# Reading an antibody interface with ZapA

The target is the cell division protein ZapA from a Bacteroidota bacterium. Its site is mostly helical, with a short connecting loop, and mixes hydrophobic side chains with polar and charged ones.

Target sequence: MKDKLSIKVSIAGRIYPVTIERSEEENVRKAVKAINEKVSDYEKNFDIKDRQDLLAMASLNFASKSVELEHSSHKDERSILDRLEKADKLISAELGR

Starting antibody Fv: VH: QVQLVQSGAEVKKPGSSVKVSCKASGGFSVIDVVSWVRQAPGQGLEWMGWILLLLGKTNYAQKFQGRVIITADESSNTAYMELNSLKSEDTAVYYCAKEEHSNGGNYFPPIDMALDIWGQGTMVTVSS VL: DIVLTQTPLSLPVSLGDQASISCRSSQSVLESDDSDPLHWYLQKPGQSPKLLIYKVSNRASGVPDRFSGSGSGTDFTLKISRVEAEDLGVYFCSQVFVGLIVTFGAGTKLELK

Co-folded model of the target and the binder:
Amino acid sequence: MKDKLSIKVSIAGRIYPVTIERSEEENVRKAVKAINEKVSDYEKNFDIKDRQDLLAMASLNFASKSVELEHSSHKDERSILDRLEKADKLISAELGR
Amino acid sequence: QVQLVQSGAEVKKPGSSVKVSCKASGGFSVIDVVSWVRQAPGQGLEWMGWILLLLGKTNYAQKFQGRVIITADESSNTAYMELNSLKSEDTAVYYCAKEEHSNGGNYFPPIDMALDIWGQGTMVTVSS
Amino acid sequence: DIVLTQTPLSLPVSLGDQASISCRSSQSVLESDDSDPLHWYLQKPGQSPKLLIYKVSNRASGVPDRFSGSGSGTDFTLKISRVEAEDLGVYFCSQVFVGLIVTFGAGTKLELK
Repeated sequence: MKDKLSIKVSIAGRIYPVTIERSEEENVRKAVKAINEKVSDYEKNFDIKDRQDLLAMASLNFASKSVELEHSSHKDERSILDRLEKADKLISAELGR
Repeated sequence: QVQLVQSGAEVKKPGSSVKVSCKASGGFSVIDVVSWVRQAPGQGLEWMGWILLLLGKTNYAQKFQGRVIITADESSNTAYMELNSLKSEDTAVYYCAKEEHSNGGNYFPPIDMALDIWGQGTMVTVSS
Repeated sequence: DIVLTQTPLSLPVSLGDQASISCRSSQSVLESDDSDPLHWYLQKPGQSPKLLIYKVSNRASGVPDRFSGSGSGTDFTLKISRVEAEDLGVYFCSQVFVGLIVTFGAGTKLELK
């Protein structure tokens, strides 16, 4: 029942202890890797030294992606719900309800 | 549907300078990277440099280092390319270009430099 | 200095032909899992360049599926399965290096026989 882990992750050269669910470990490690890769890409390609600027750019990158995905998910859910409502109306009319 | 609109053609004498403007009709994003590319008559494309608008950071091709200055004015949604100490070899069409953020999964700021938004070009002629 | 060599420099075709254009880099890009930042452009007479293919094989928006890109390492190819009149013009490859330094190939002119 007790599936907690204490791990240490390095983000932009700083180490953070975090406590996570065991089932989350792979995703958390992938997320940390993705952040550090973006920070490294920005530092290397734009010659940026300030960690706050690097993290702001990485944060904006991932936050923009998250917002885009959220909007797409809502559109798909609406389309599915519309189709189900249309099907329900057709079935109800056929059955005389 | 961003459109890049550039300033008009210019005729310059050797040793002078030119400053070409590039205005984004829908405005620039603060994280846009604007590139400048030139093409001499009958020749290929030559990258000159870029500016990252968020930080005002620039990078220039080695050939133009010391002669080119790329700037931007975010309040007017305009980027500029200034080329100094003009020579006859600088006769070319000058383009501004940027990457579209929605182009096949690019994220902010774009780092692929897949330039899919181009200005119409500005002819600069350097003659004595 | 990194050089992109395009071959051929001129490619005469008849409409309906297959066409193949090569872009060879003088230096391999050492990247992990990311696609090579190798792109293809078409420039028609009197127009600005237009992006056709980005990151080796991805078609830009509105580009017909008769255009395809392939390759890896230092050797890259653009193919047109059946040339149409609107495909005529000059094709450029580009590659992007550390510092977002962009290099273009010299171009390949696709023209009627």

Numbering is sequential along each chain. Binder residues are marked heavy or light, and all others belong to the target. Every structure and binding effect here is a computed prediction, not an experimental finding.

At the start, heavy V33, W50, L52, P109 and I111 and light L100 surround target F46. Heavy L55 lies against target I48 and D53, while heavy F108 reaches target Y42, N61 and S64. Each trial edits the working design, meaning the best one so far.

## The CDR loops around target F46

Problem 1. Does heavy I31F/heavy N106D/light G99K cost us anything in binding?

Solution. No, predicted binding improves, and this becomes the working design. Heavy F31 rests against L60, which isoleucine only brushed. Heavy D106 gains backbone hydrogen bonds with target K38 and N61, and light K99 trades a backbone hydrogen bond to N45 for a salt bridge with D47. Any of these could contribute.

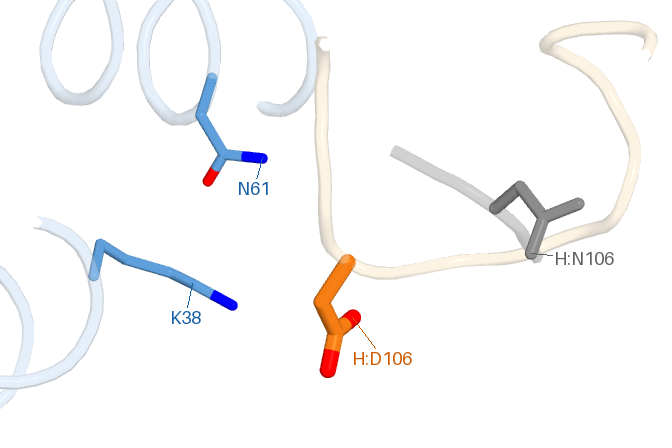
Heavy N106D near target K38 and N61, with the old binder laid onto the new pose, the old side chain gray, the new orange and target residues blue. Throughout, dashed lines are the polar contacts of just the one model drawn; the description keeps to bonds found in a majority of the models.

Problem 2. How would you characterise the impact of heavy V33T/I111P on the bound state?

Solution. Its modelled stability is about the same, so the working design stands. The more polar heavy T33 nearly loses F46, while heavy P111 keeps F46 but releases N45. A new salt bridge from heavy D106 to K38 may compensate.

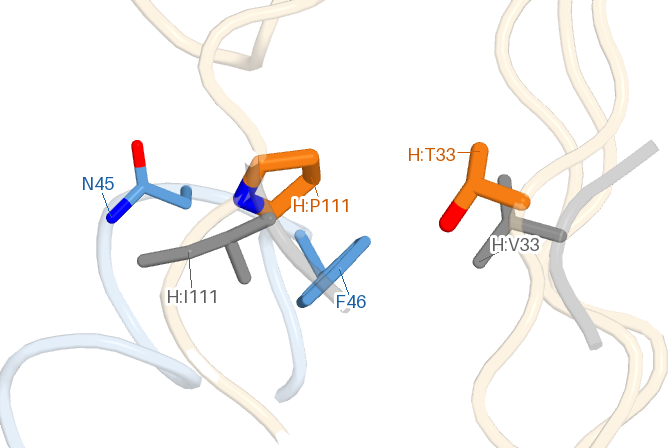
Heavy I111P and V33T beside target N45 and F46.

Problem 3. With heavy W50Q/L55F, is binding tightened or loosened?

Solution. Greatly loosened, by the look of the prediction. Glutamine hardly reaches F46, where the broad ring of heavy W50 sat. Heavy F55 keeps D53 but exchanges I48 for M57. The lost aromatic packing is a plausible cause, though the edits are not separated.

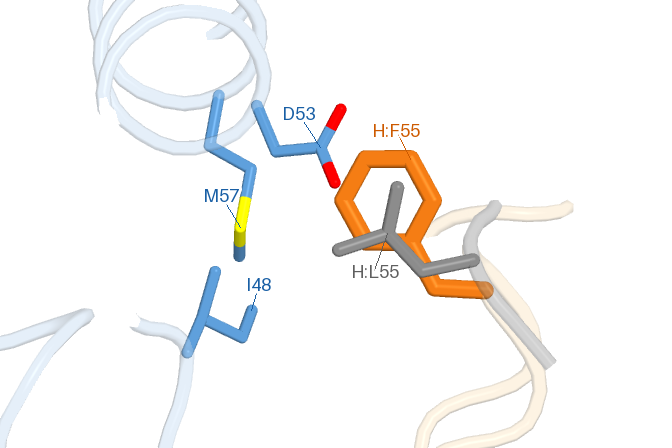
Heavy L55F among target I48, D53 and M57.

Problem 4. After heavy L52G/F108V, does binding go down?

Solution. Yes, predicted binding falls sharply. In the working design, heavy L52 touches F46 and M57, and heavy F108 meets Y42, N61 and S64. Both edits remove hydrophobic bulk, but the variant cannot be placed reliably, so its contacts are unknown.

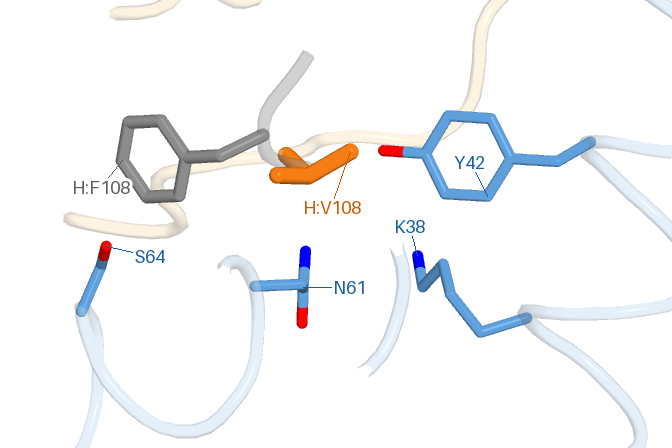
Heavy F108V with target K38, Y42, N61 and S64.

## The target helices and the loop between them

Problem 5. Is the heavy Y107F/P110G variant worse at binding than the working design?

Solution. No, it is predicted to be better, and both edits are kept. Heavy Y107 lay against K38, D41 and Y42, hydrogen bonding to D41. Lacking the hydroxyl, heavy F107 lies against S64 and K65 instead, with a backbone hydrogen bond to N61. Heavy G110 gives up proline's faint contact with F46, but its flexibility may help CDR-H3 rearrange.

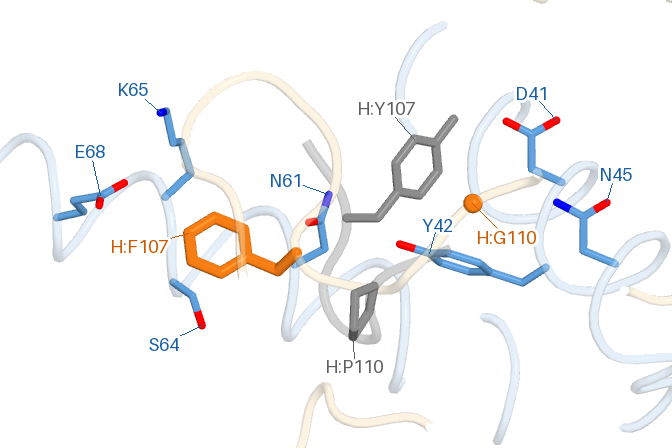
Heavy Y107F and P110G with target D41, Y42, N61, S64 and K65.

Problem 6. Does heavy L52R/light K99F cost us any binding?

Solution. Yes, a great deal of predicted binding is lost, and no trustworthy pose emerges. Arginine brings charge to where heavy L52 met the hydrophobic F46 and M57, and phenylalanine cannot reproduce the salt bridge from light K99 to D47. Either mismatch might matter.

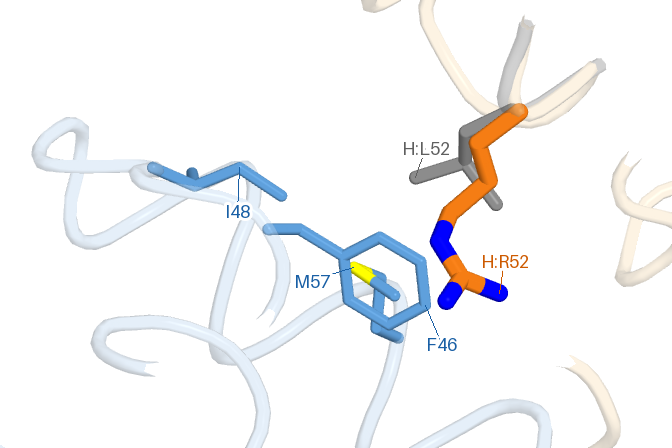
Heavy L52R, laid onto the earlier design's pose, near target F46, I48 and M57.

Problem 7. What does heavy N103L/F108Y do to the bound state?

Solution. It is strongly destabilised in the model. Heavy F108 nestled against Y42, M57 and N61, whereas tyrosine leans on L60 and makes a backbone hydrogen bond to Y42. Heavy L52 also loses M57. Since heavy N103L removes only a glancing contact with E68, the added hydroxyl, in a largely hydrophobic setting, is the likelier cause.

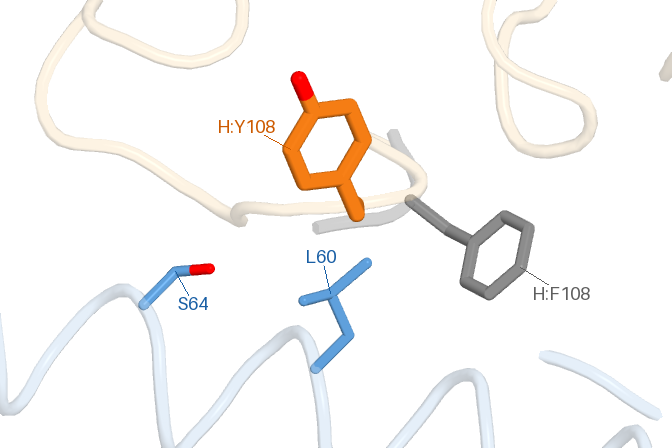
Heavy F108Y near target L60 and S64, with the old binder laid onto the new pose.

Problem 8. Does heavy L52I/F107T tighten binding or loosen it?

Solution. It loosens predicted binding greatly. Heavy I52 holds F46 but misses M57, as heavy L55 now does too. Heavy T107 adds a hydrogen bond to N61 yet lacks the ring that covered S64 and K65. Both replacements branch close to the backbone, and may lack the reach these positions need.

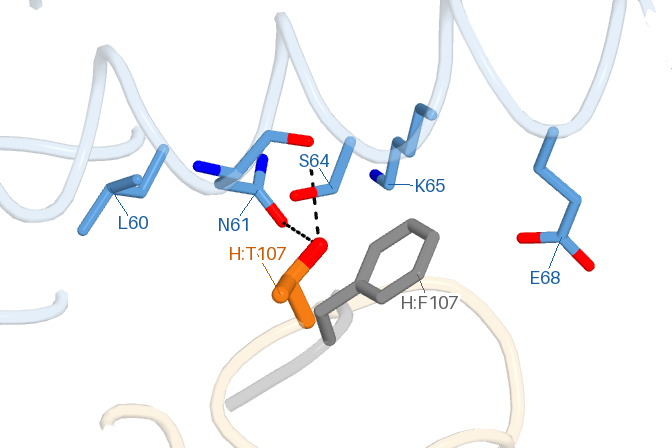
Heavy F107T with target L60, N61, S64, K65 and E68.

Problem 9. After heavy F31V/F108L, does binding drop?

Solution. Yes, predicted binding drops. Heavy F31 covered L60 and S64, but valine only grazes L60. Heavy L108 keeps Y42 and N61 while exchanging M57 for K38. Both positions stay hydrophobic, which suggests that size and shape matter too.

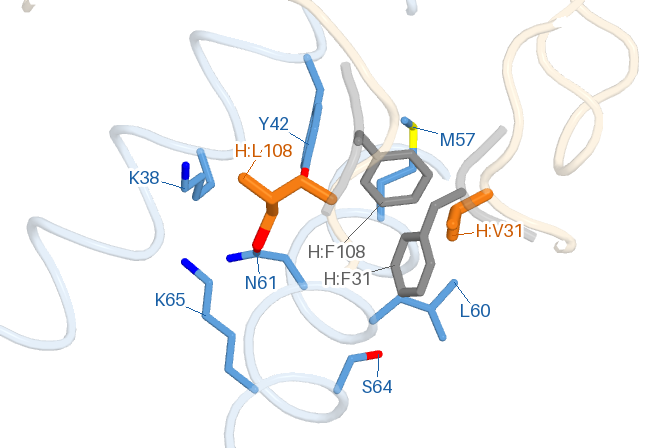
Heavy F108L and F31V with target K38, Y42, M57, L60, N61 and S64.

Problem 10. Is heavy L55K/N103Y a poorer binder than the working design?

Solution. Yes, it is predicted to be poorer. Heavy K55 forms salt bridges with D50 and D53, replacing leucine's packing against I48, D53 and M57. Heavy Y103 finds no lasting partner. Exposed charges must shed water to pair, so the bridges may not repay the lost packing.

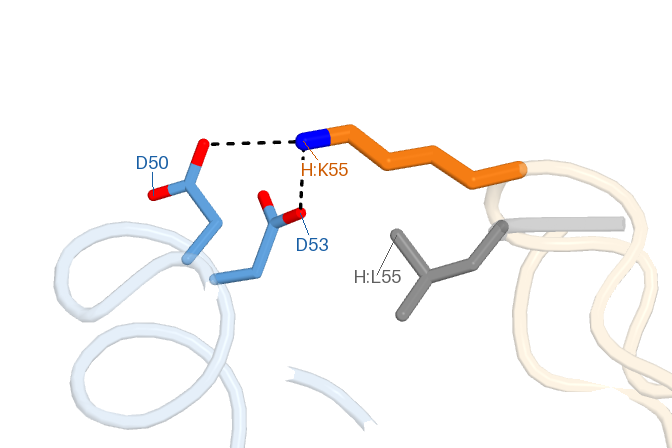
Heavy L55K near target D50 and D53, with the old binder laid onto the new pose.

Problem 11. Is there a cost to heavy F31I/heavy F108Y/light L100A?

Solution. Yes, a large one in computed binding. Heavy I31 retains L60 but loses S64, and heavy Y108 retains N61 but loses Y42 and M57. Light A100 leaves F46 and scarcely reaches N45. Packing thins in several places, so no single edit takes the blame.

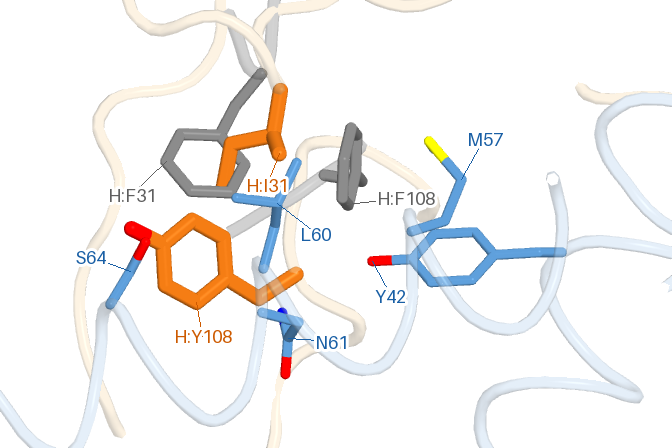
Heavy F108Y and F31I with target Y42, M57, L60, N61 and S64.

## The rim and the centre of the interface

Problem 12. How does heavy H101R/G104W affect the bound state?

Solution. It is predicted to be stabilised, and both edits join the working design. Heavy position 101 has no persistent target contact before or after. Heavy W104 just skims K65, which glycine did not reach, and heavy F107 gains E68. These small changes do not clearly explain the improvement.

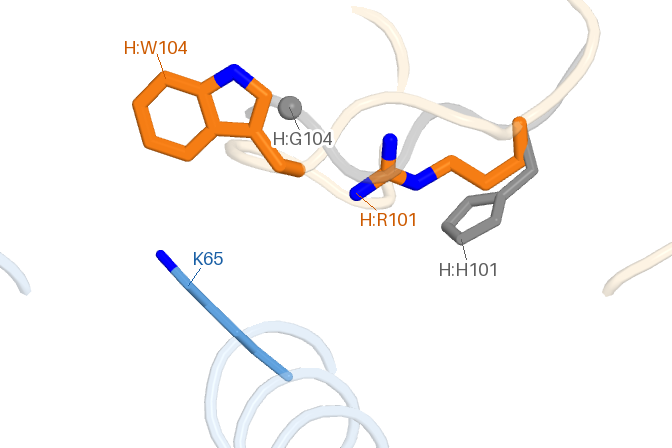
Heavy G104W and H101R with target K65.

Problem 13. With heavy F31Y/W50P, is binding tighter or looser?

Solution. Far looser, according to the model. Heavy Y31 preserves the contacts with L60 and S64 and adds a hydrogen bond to S64, while heavy P50 loses F46 altogether. Suspicion again falls on removing the tryptophan, and proline may also distort the backbone.

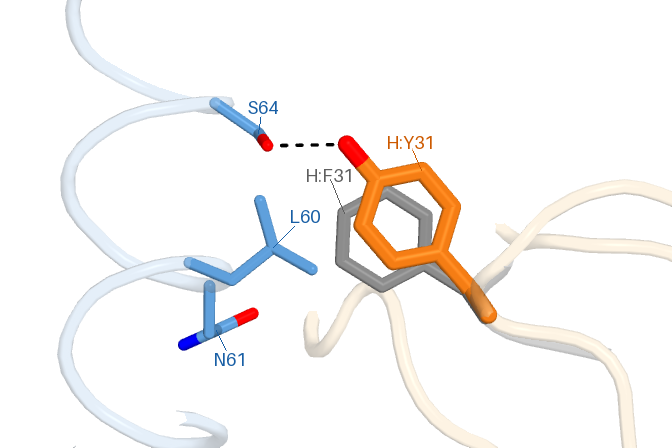
Heavy F31Y beside target L60, N61 and S64.

Problem 14. Does binding fall after heavy L52Y/heavy I111V/light L100Y?

Solution. Yes, predicted binding falls steeply. Both tyrosines keep F46 and add hydrogen bonds, heavy Y52 to Y42 and light Y100 to D41, but heavy Y52 loses M57. Heavy position 111 stays marginal. The binder shifts, parting heavy K57 from D47 and heavy L55 from D53, perhaps because the larger rings crowd the centre.

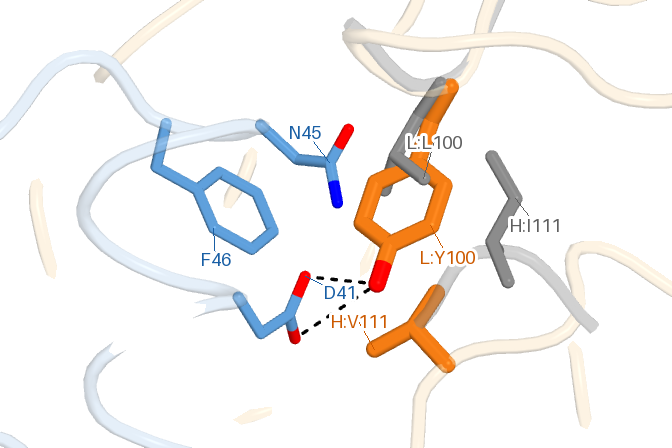
Light L100Y and heavy I111V near target D41, N45 and F46, with the old binder laid onto the new pose.

Problem 15. Does heavy L54E/F108L/G110E bind less well than the working design?

Solution. Yes, it is expected to bind less well. Heavy E54 abandons leucine's contact with L60, and heavy E110 finds no partner. Heavy L108 still meets Y42, M57 and N61, but the pose moves. Unpaired negative charges near a hydrophobic surface may contribute, as may the missing ring.

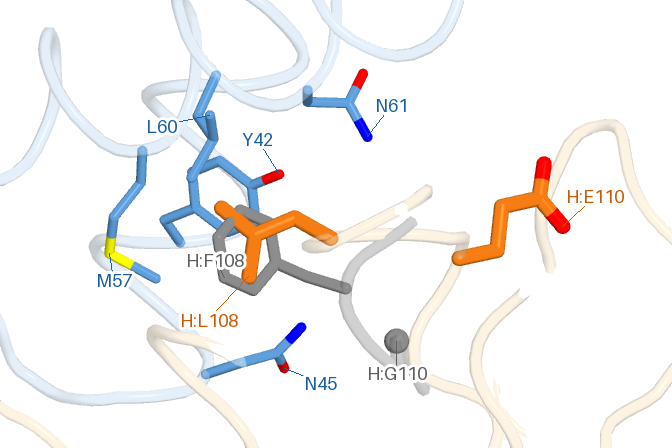
Heavy F108L and G110E with target Y42, N45, M57, L60 and N61.

Problem 16. Do we give up any binding with heavy F31M/L52P/L55F?

Solution. Yes, the predicted loss is large. The replaced residues together covered target F46, I48, D53, M57, L60 and S64. Proline could disturb CDR-H2, but without a dependable pose the contacts cannot tell us.

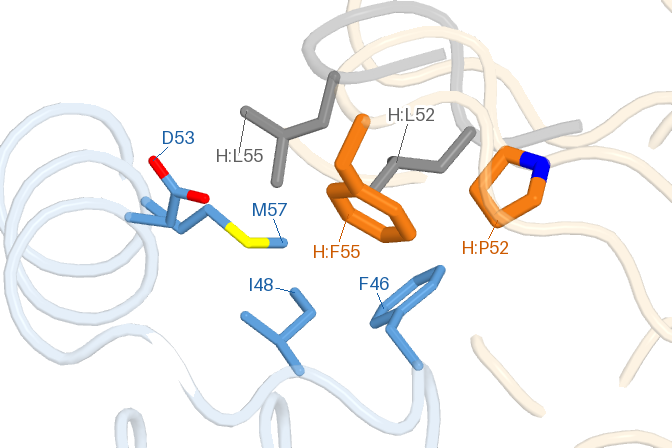
Heavy L55F and L52P with target F46, I48, D53 and M57.

Problem 17. How would you describe the bound state after heavy W104S/light K99G?

Solution. Its predicted stability is essentially unaltered, and the working design stays. Heavy S104 loses the faint touch on K65, while light G99 leaves D47 and merely brushes K44 and N45. Neither replaced side chain appears essential, although opposing effects could cancel.

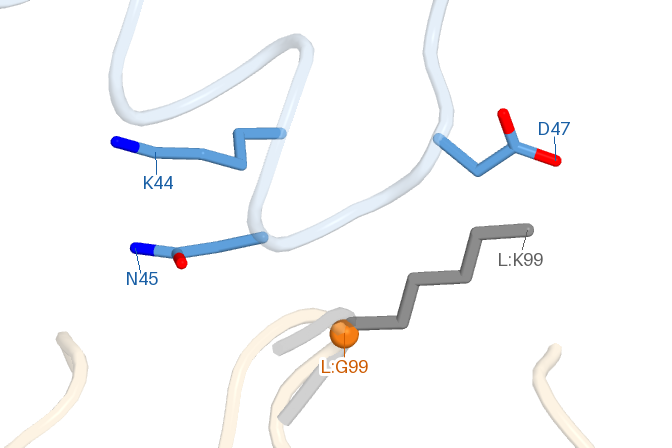
Light K99G near target K44, N45 and D47.

## The interface as a whole

The best design comes from trial 12 and carries heavy I31F/H101R/G104W/N106D/Y107F/P110G with light G99K. It is predicted to bind far better than the start, with moderate confidence in the modelled interface.

Final sequence: VH: QVQLVQSGAEVKKPGSSVKVSCKASGGFSVFDVVSWVRQAPGQGLEWMGWILLLLGKTNYAQKFQGRVIITADESSNTAYMELNSLKSEDTAVYYCAKEERSNWGDFFPGIDMALDIWGQGTMVTVSS VL: DIVLTQTPLSLPVSLGDQASISCRSSQSVLESDDSDPLHWYLQKPGQSPKLLIYKVSNRASGVPDRFSGSGSGTDFTLKISRVEAEDLGVYFCSQVFVKLIVTFGAGTKLELK

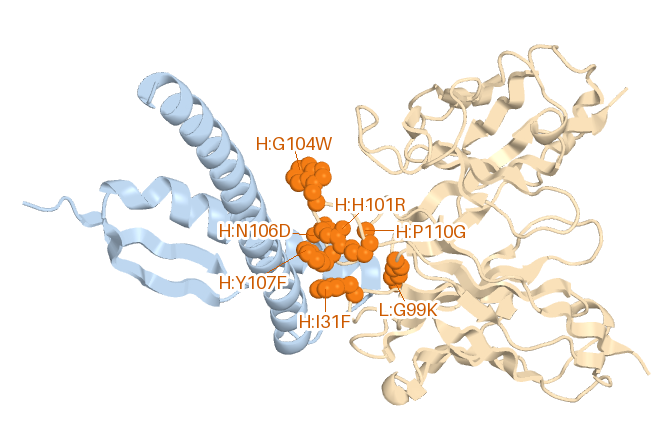
The final complex, with the target pale blue, the binder pale orange and side chains that differ from the start as orange spheres.

What does ZapA want from a binder? Because the edits come in groups, the lessons for single positions are inferences. The predictions favor a fitted hydrophobic surround for target F46, built from the aromatic heavy W50, leucines at heavy 52 and light 100, and a small side chain at heavy 33. Heavy L52, L54 and L55 extend this surface over target I48, M57 and L60, while heavy K57 hydrogen bonds to the backbone of target D47.

Along the helices they favor phenylalanines: heavy F31 against L60 and S64, heavy F107 against S64, K65 and E68, and heavy F108 against Y42, M57 and N61. Charge appears to suit the edge, where heavy D106 pairs with K38, and heavy 104 and light 99 seem tolerant of change.

The predictions argue against removing the ring at heavy 50, reshaping heavy 52 or 108 even conservatively, and putting charge in place of the CDR-H2 leucines. Above all, they favor preserving the central packing over trading it for extra hydrogen bonds or salt bridges.